# Substitutions in a nanobody against acylphosphatase

The target is acylphosphatase from Drosophilinae.

Target sequence: MAEKMSCDFEIKGQVPKDAFEMFAVAQAKTLGLRGYITQISEDTYKGVLQGEGKVIEAFQKLITTAGEYVAAIKEFVIKNMKAIQEYTYKNFEVQLKK

Starting nanobody (VHH): DVQLVESGGGLVQAGGSLRLSCAASGFTLDDGVLYWGRQAPGKGREWVSGIFVPLDRIAYASSVKGRFTISRDNAKNTLYLQMNNLKPEDTALYYCAKLDLDESPEMYWGQGTQVTVSS

Modelled complex:
């Protein structure tokens, strides 16, 4: 029985904002992850990932080792990984608030 | 010896259809994440579609949703992309890829097959 996990993440890299955010959403949706991504500065994105722990790790590997942004990504840090009772997101989307 | 080989590309008129194949050898397509991507002349690579095999979840880029269908045949160890209602902007080198999730996760890429859509 897979445990429900939630974490925060940060991604540092000089990437084209709209294209990168759409790429990240597509990968999270392909993996069945929930949460959000938003840009907090010119080179930094943050968000939440919810799903199985192994799938969250797969997302991290996918972003840092695959696709057209690999050379531009400097860091992908996962923080505050914890088990949760219920998912608090239904999908994975770009959060419009900065 | 791990290899992905794409085929099925060619020249097609706008509105036409093609089915691309991606034959895998040295590993199976029964786990991991499977992708189709494309690269138009002078542009970066664009993700087209993917399958997260463990949960059988499929996703498409908005530019191809409703027109392209990703599928696989485990018996033939082959990934497919059915492309319908093709448009000139679909012209690109199409490649498949696999992300192996088990040990040292790595991304494996094919060399690609050219699709050219004339107006």

Everything said here about binding is inferred from predicted structures, with nothing measured.

## The CDR loops against the target's helices

Trial 1 combines V33I in CDR1 with L101D in CDR3 (numbered sequentially along the chain), and the result is a predicted loss. In the starting design, V33 only grazes target T30 and L31, while L101 rests on target A58. The variant has no reliable pose. An aspartate is probably a poor partner for alanine's methyl group, but the larger isoleucine could also contribute. The starting sequence remains the working design.

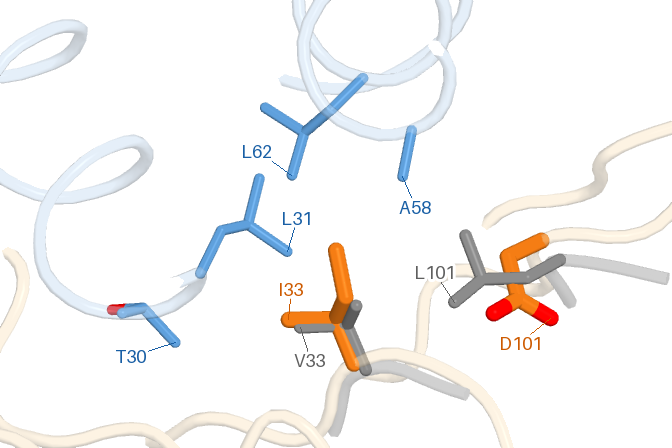
V33I and L101D near target T30, L31, A58 and L62, with old side chains in gray, new ones in orange and target residues in blue. Only one of the repeated predictions is pictured each time, with dashes for its possible hydrogen bonds; the discussion ignores those that don't recur across predictions.

Trial 2, A59I in CDR2, is less likely to bind, by the model. The alanine sits against target T30, and with isoleucine the nanobody cannot be placed with confidence. There may be too little room here for a branched side chain, so A59 stays.

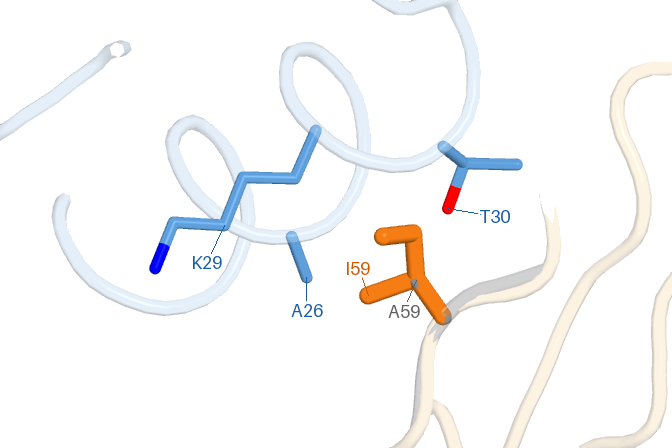
A59I laid onto the earlier design's pose, beside target A26, K29 and T30.

Trial 3 makes F52W in CDR2, which is predicted to destabilize the complex. F52 covers a largely nonpolar patch formed by target T30, L31 and V55. Tryptophan gives no dependable pose, perhaps because its fused rings are too broad for that patch, and it is dropped.

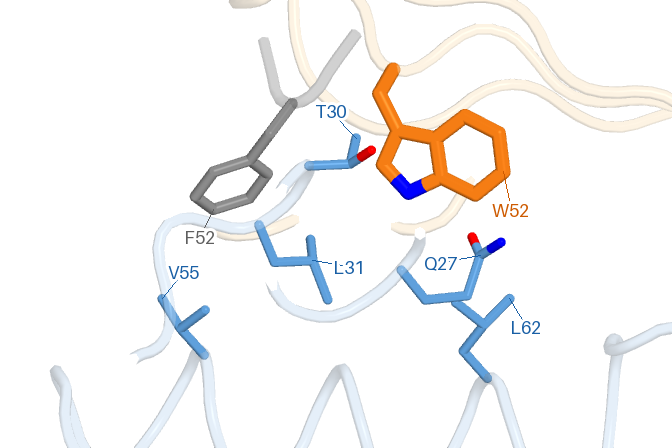
F52W with target Q27, T30, L31, V55 and L62.

Trial 4 pairs R57V with A59Y in CDR2, for a predicted loss. Binder R57 lies against target G32 and binder A59 against target T30, but the variant's placement is uncertain. Removing a long polar side chain and crowding a small site are both plausible causes. Neither substitution is kept.

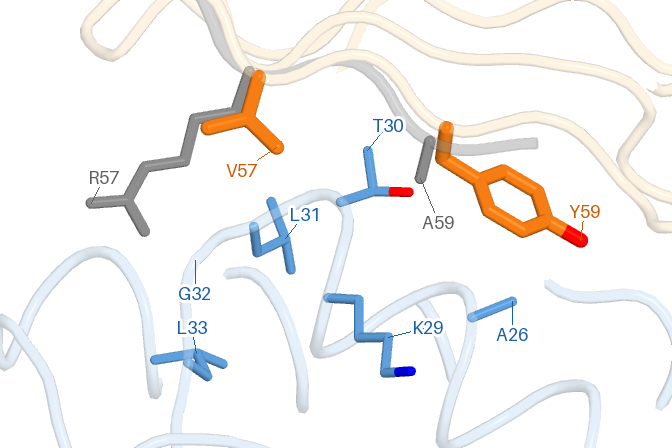
R57V and A59Y facing target A26 and the stretch from K29 to L33.

Trial 5 tests R57L alone, and by the model it is less likely to bind. Arginine reaches target G32, in the loop just past a helix, whereas leucine yields no trustworthy pose. Helix ends often expose backbone carbonyls, so a side chain that cannot donate a hydrogen bond may be a poor match. The working design keeps R57.

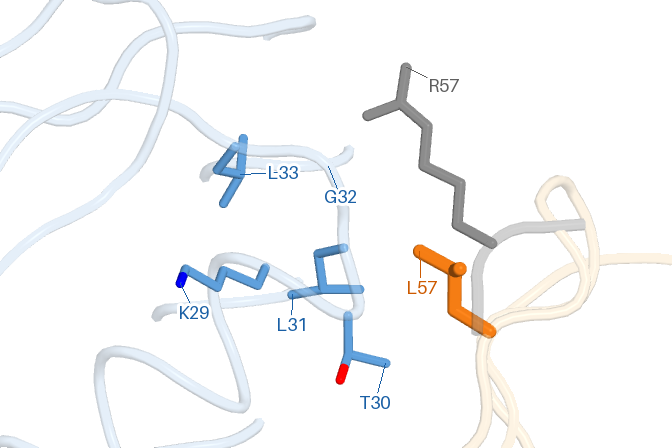
R57L beside target K29, T30, L31, G32 and L33.

Trial 6 puts L101W and M107V into CDR3, and together they are predicted to destabilize the complex. The original leucine and methionine lean on target A58 and A66, respectively. The variant is too uncertainly docked to show whether extra bulk at 101 or shorter reach at 107 matters more. Both are set aside.

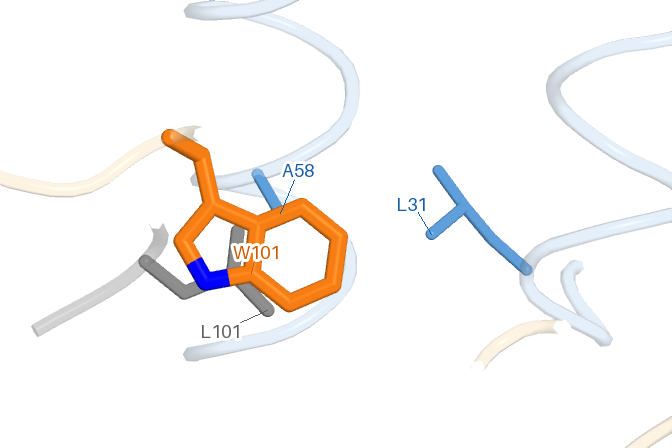
L101W with target L31 and A58.

## The aromatic contacts and the helix end at target T30

Trial 7, F52Y, is a predicted gain. Tyrosine covers target T30, L31 and V55 just as phenylalanine does, and no new hydrogen bond appears, so the contacts do not explain the difference. Taken with F52W, the result suggests that the site suits a single aromatic ring and has room for a hydroxyl at its tip. Y52 enters the working design.

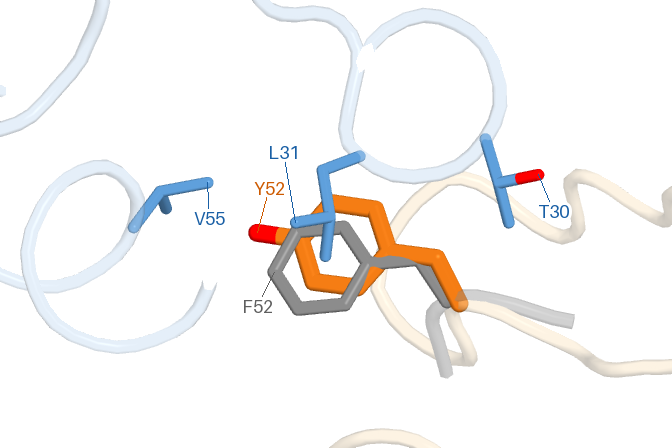
F52Y against target T30, L31 and V55.

Trial 8 combines Y35F in CDR1 with R57N in CDR2, and the pair is predicted to stabilize the complex. Y35 contacts target L62, and F35 adds target A66, a nonpolar setting that may suit a ring without a hydroxyl.

Going into this trial, R57 lies against target T30 and hydrogen bonds to the backbone of target K29. N57 preserves those interactions and also bonds to the backbone of target T30. This fits the idea that hydrogen bonding matters more than positive charge at 57, although neither substitution can be credited alone. Both are carried forward.

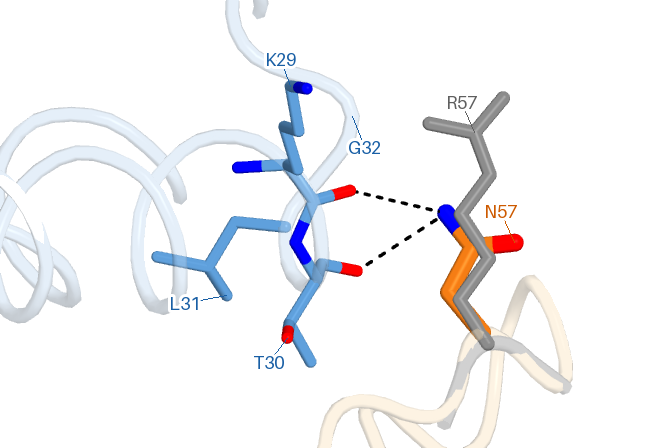
R57N alongside target K29, T30, L31 and G32.

## The CDR3 and CDR2 flanks

Trial 9, L101I, leaves predicted binding about the same. Either isomer rests on target A58, which suggests that this nonpolar contact is insensitive to where the side chain branches. The working design retains leucine.

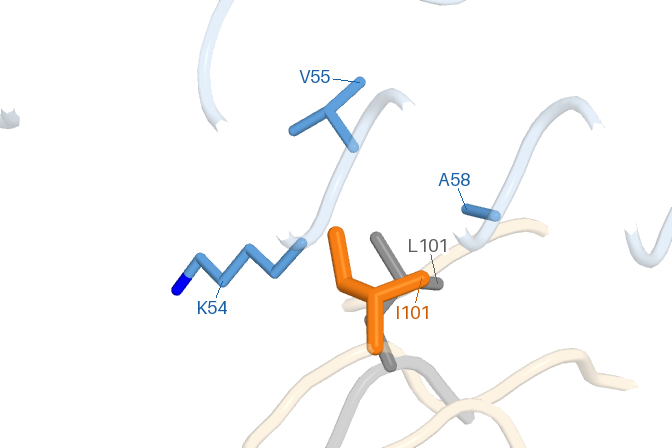
L101I near target K54, V55 and A58.

Trial 10 introduces I51T and L55I in CDR2, and the variant is more likely to bind, by the model. Position 51 only brushes target T30, before and after. L55 lightly contacts target L31 and G32, and I55 extends that light contact to T30.

Elsewhere, binder W47 gains contact with target A66 and binder A59 with target A26, while binder N57 loses its hydrogen bond to the target T30 backbone. The benefit may come from a subtle resettling of the interface, since the local contacts explain little. Both substitutions join the working design.

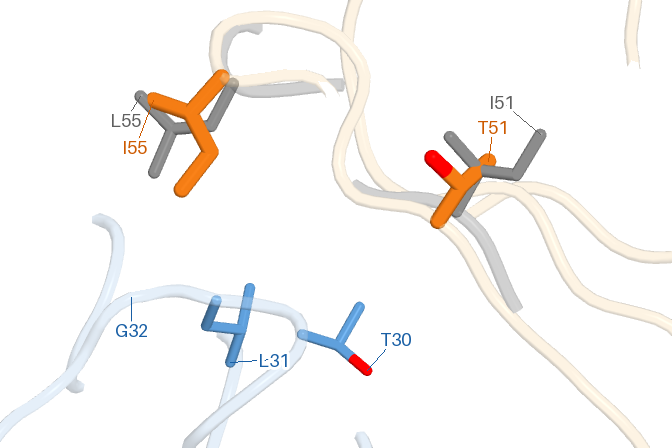
L55I and I51T with target T30, L31 and G32.

## CDR1 opposite target Q27 and L62

Trial 11 makes V33Y and F35Y, with essentially no predicted change in binding. V33 now sits against target L62. Y33 holds that contact, spreads onto target T30 and L31, and hydrogen bonds to target Q27. Y35 keeps target A66 but gives up L62.

Binder N57 regains its bond to the target T30 backbone, while binder W47 and A59 lose the contacts they acquired in trial 10. These changes may cancel out, a reminder that a new hydrogen bond need not improve a design. V33 and F35 stay.

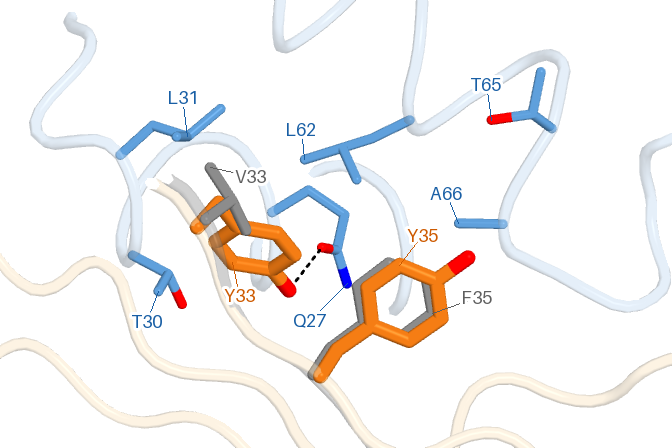
V33Y and F35Y among target Q27, T30, L31, L62, T65 and A66.

Trial 12, V33T with F35P, brings a large predicted loss. Both original residues contact target L62, with F35 also reaching A66, and the variant has no credible pose. Threonine puts a hydroxyl at a nonpolar contact, while proline removes the ring and may distort the nanobody's strand. Either could be responsible, and both are rejected.

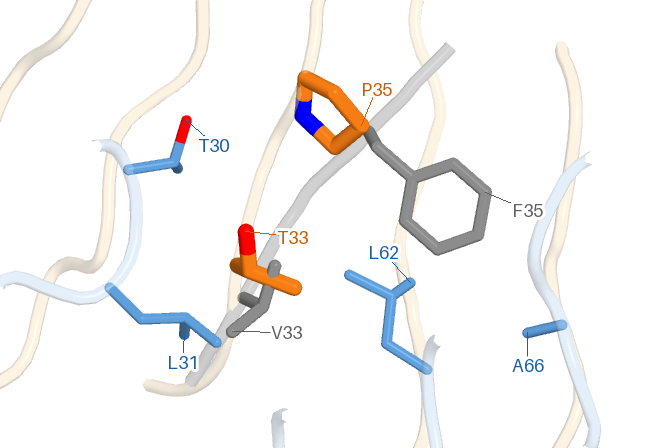
V33T and F35P near target T30, L31, L62 and A66.

Trial 13 tests F35D alone, which is predicted to destabilize the complex severely. The ring's contacts with target L62 and A66 give way to a hydrogen bond with target Q27, and the pose shifts. Binder V33 leaves target L62 as well.

Some changes look helpful. Binder R45 trades a backbone hydrogen bond with target E68 for a salt bridge, and binder E46 no longer sits near that like charge. Binder N57 bonds to the target T30 backbone, and binder A59 meets target K29. The likely lesson is that these do not repay the loss of nonpolar cover over target L62. The working design is unchanged.

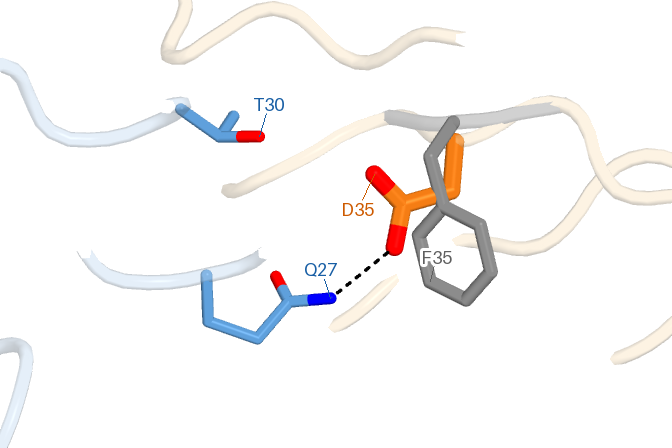
F35D with target Q27 and T30, the old binder laid onto the new pose.

## The helix from target K54 to A66 and its neighbors

Trial 14 pairs F35I in CDR1 with P105L in CDR3, for a predicted gain. Proline only skims target E57 and K61, whereas leucine settles against target E57 and A58. I35 remains nonpolar but touches target L62 and A66 more lightly than the ring does. Framework residue W47 loses target A66 and gains a backbone hydrogen bond to target E68. Closer packing at 105 is an appealing explanation, but no variant isolates it. Both substitutions are adopted.

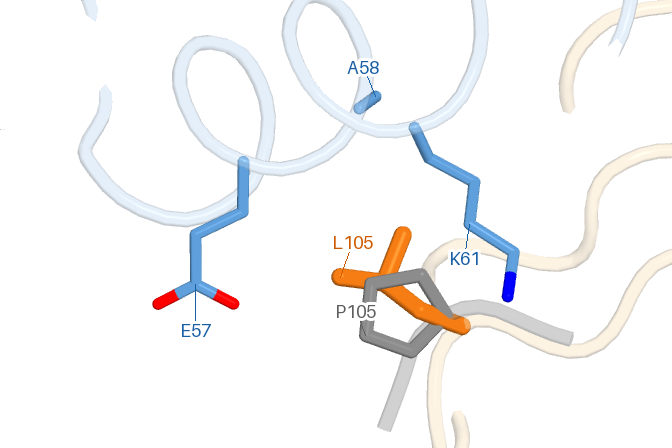
P105L against target E57, A58 and K61.

Trial 15, T51N in CDR2 with L101E in CDR3, is less likely to bind, by the model. Position 51 stays in marginal contact with target T30. L101 by now spans target K54, V55 and A58, while glutamate contacts only K54, forming a salt bridge. That ion pair probably fails to make up for the lost nonpolar packing, though an effect of N51 cannot be excluded. Neither is kept.

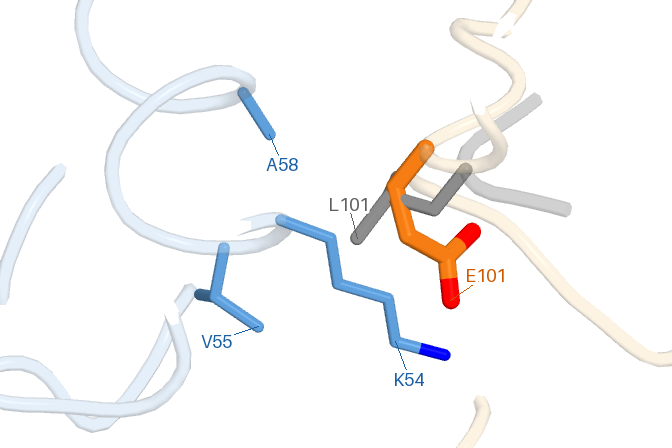
L101E beside target K54, V55 and A58.

Trial 16 combines V33A in CDR1 with N57Y in CDR2, and the predicted loss is large. V33 contacts target L62, while N57 lies against target T30 and bonds to the target K29 backbone. No reliable pose emerges for the variant. Alanine may fall short of L62, and tyrosine may be too long to reproduce asparagine's hydrogen bond, but the effects cannot be separated. Both are discarded.

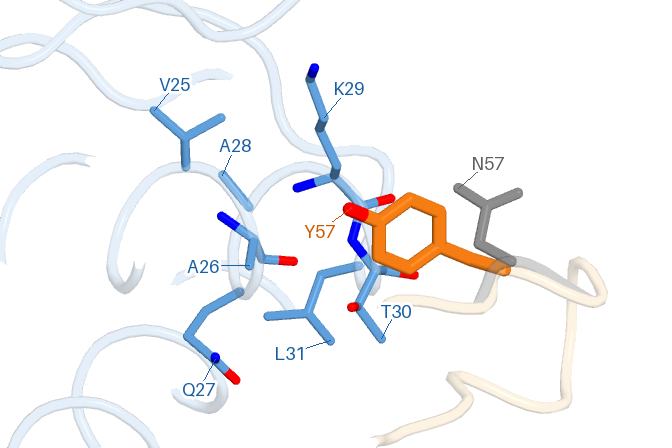
N57Y laid onto the earlier design's pose, with target residues V25 through L31.

## What the target wants across the interface

The best design overall carries Y35I, I51T, F52Y, L55I, R57N and P105L. It has a confidently predicted interface and, by the model, is far more likely to bind than the start.

Final sequence: DVQLVESGGGLVQAGGSLRLSCAASGFTLDDGVLIWGRQAPGKGREWVSGTYVPIDNIAYASSVKGRFTISRDNAKNTLYLQMNNLKPEDTALYYCAKLDLDESLEMYWGQGTQVTVSS

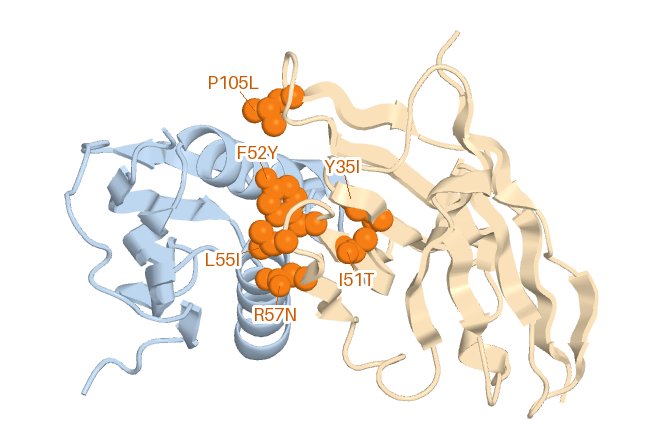
The whole final complex, with the target in pale blue, the binder in pale orange and side chains that differ from the start as orange spheres.

The predictions favor mostly nonpolar cover over the target's helices. Binder W47, never varied, lies across target F23, A26 and Q27. Position 52 covers target T30, L31 and V55 and does best with tyrosine among the rings tried. In CDR3, leucines 99, 101 and 105 line the target helix from K54 to L62, with binder M107 against target K61. Isoleucine does about as well at 101 where tested.

Near target L62, the predictions favor aliphatic or aromatic side chains at binder 33 and 35, with valine and isoleucine in the best design. At the helix end around target K29, they favor a hydrogen bond donor such as asparagine at binder 57, with a small alanine nearby at 59.

The clearest things to avoid, each a predicted loss by itself, are aspartate at binder 35, tryptophan at 52, leucine at 57 and isoleucine at 59. Acidic residues or tryptophan at 101, proline at 35, alanine or threonine at 33 and tyrosine at 57 also look unfavorable, though only from paired substitutions. Variants that exchange nonpolar packing for a salt bridge are predicted to bind less well to this surface.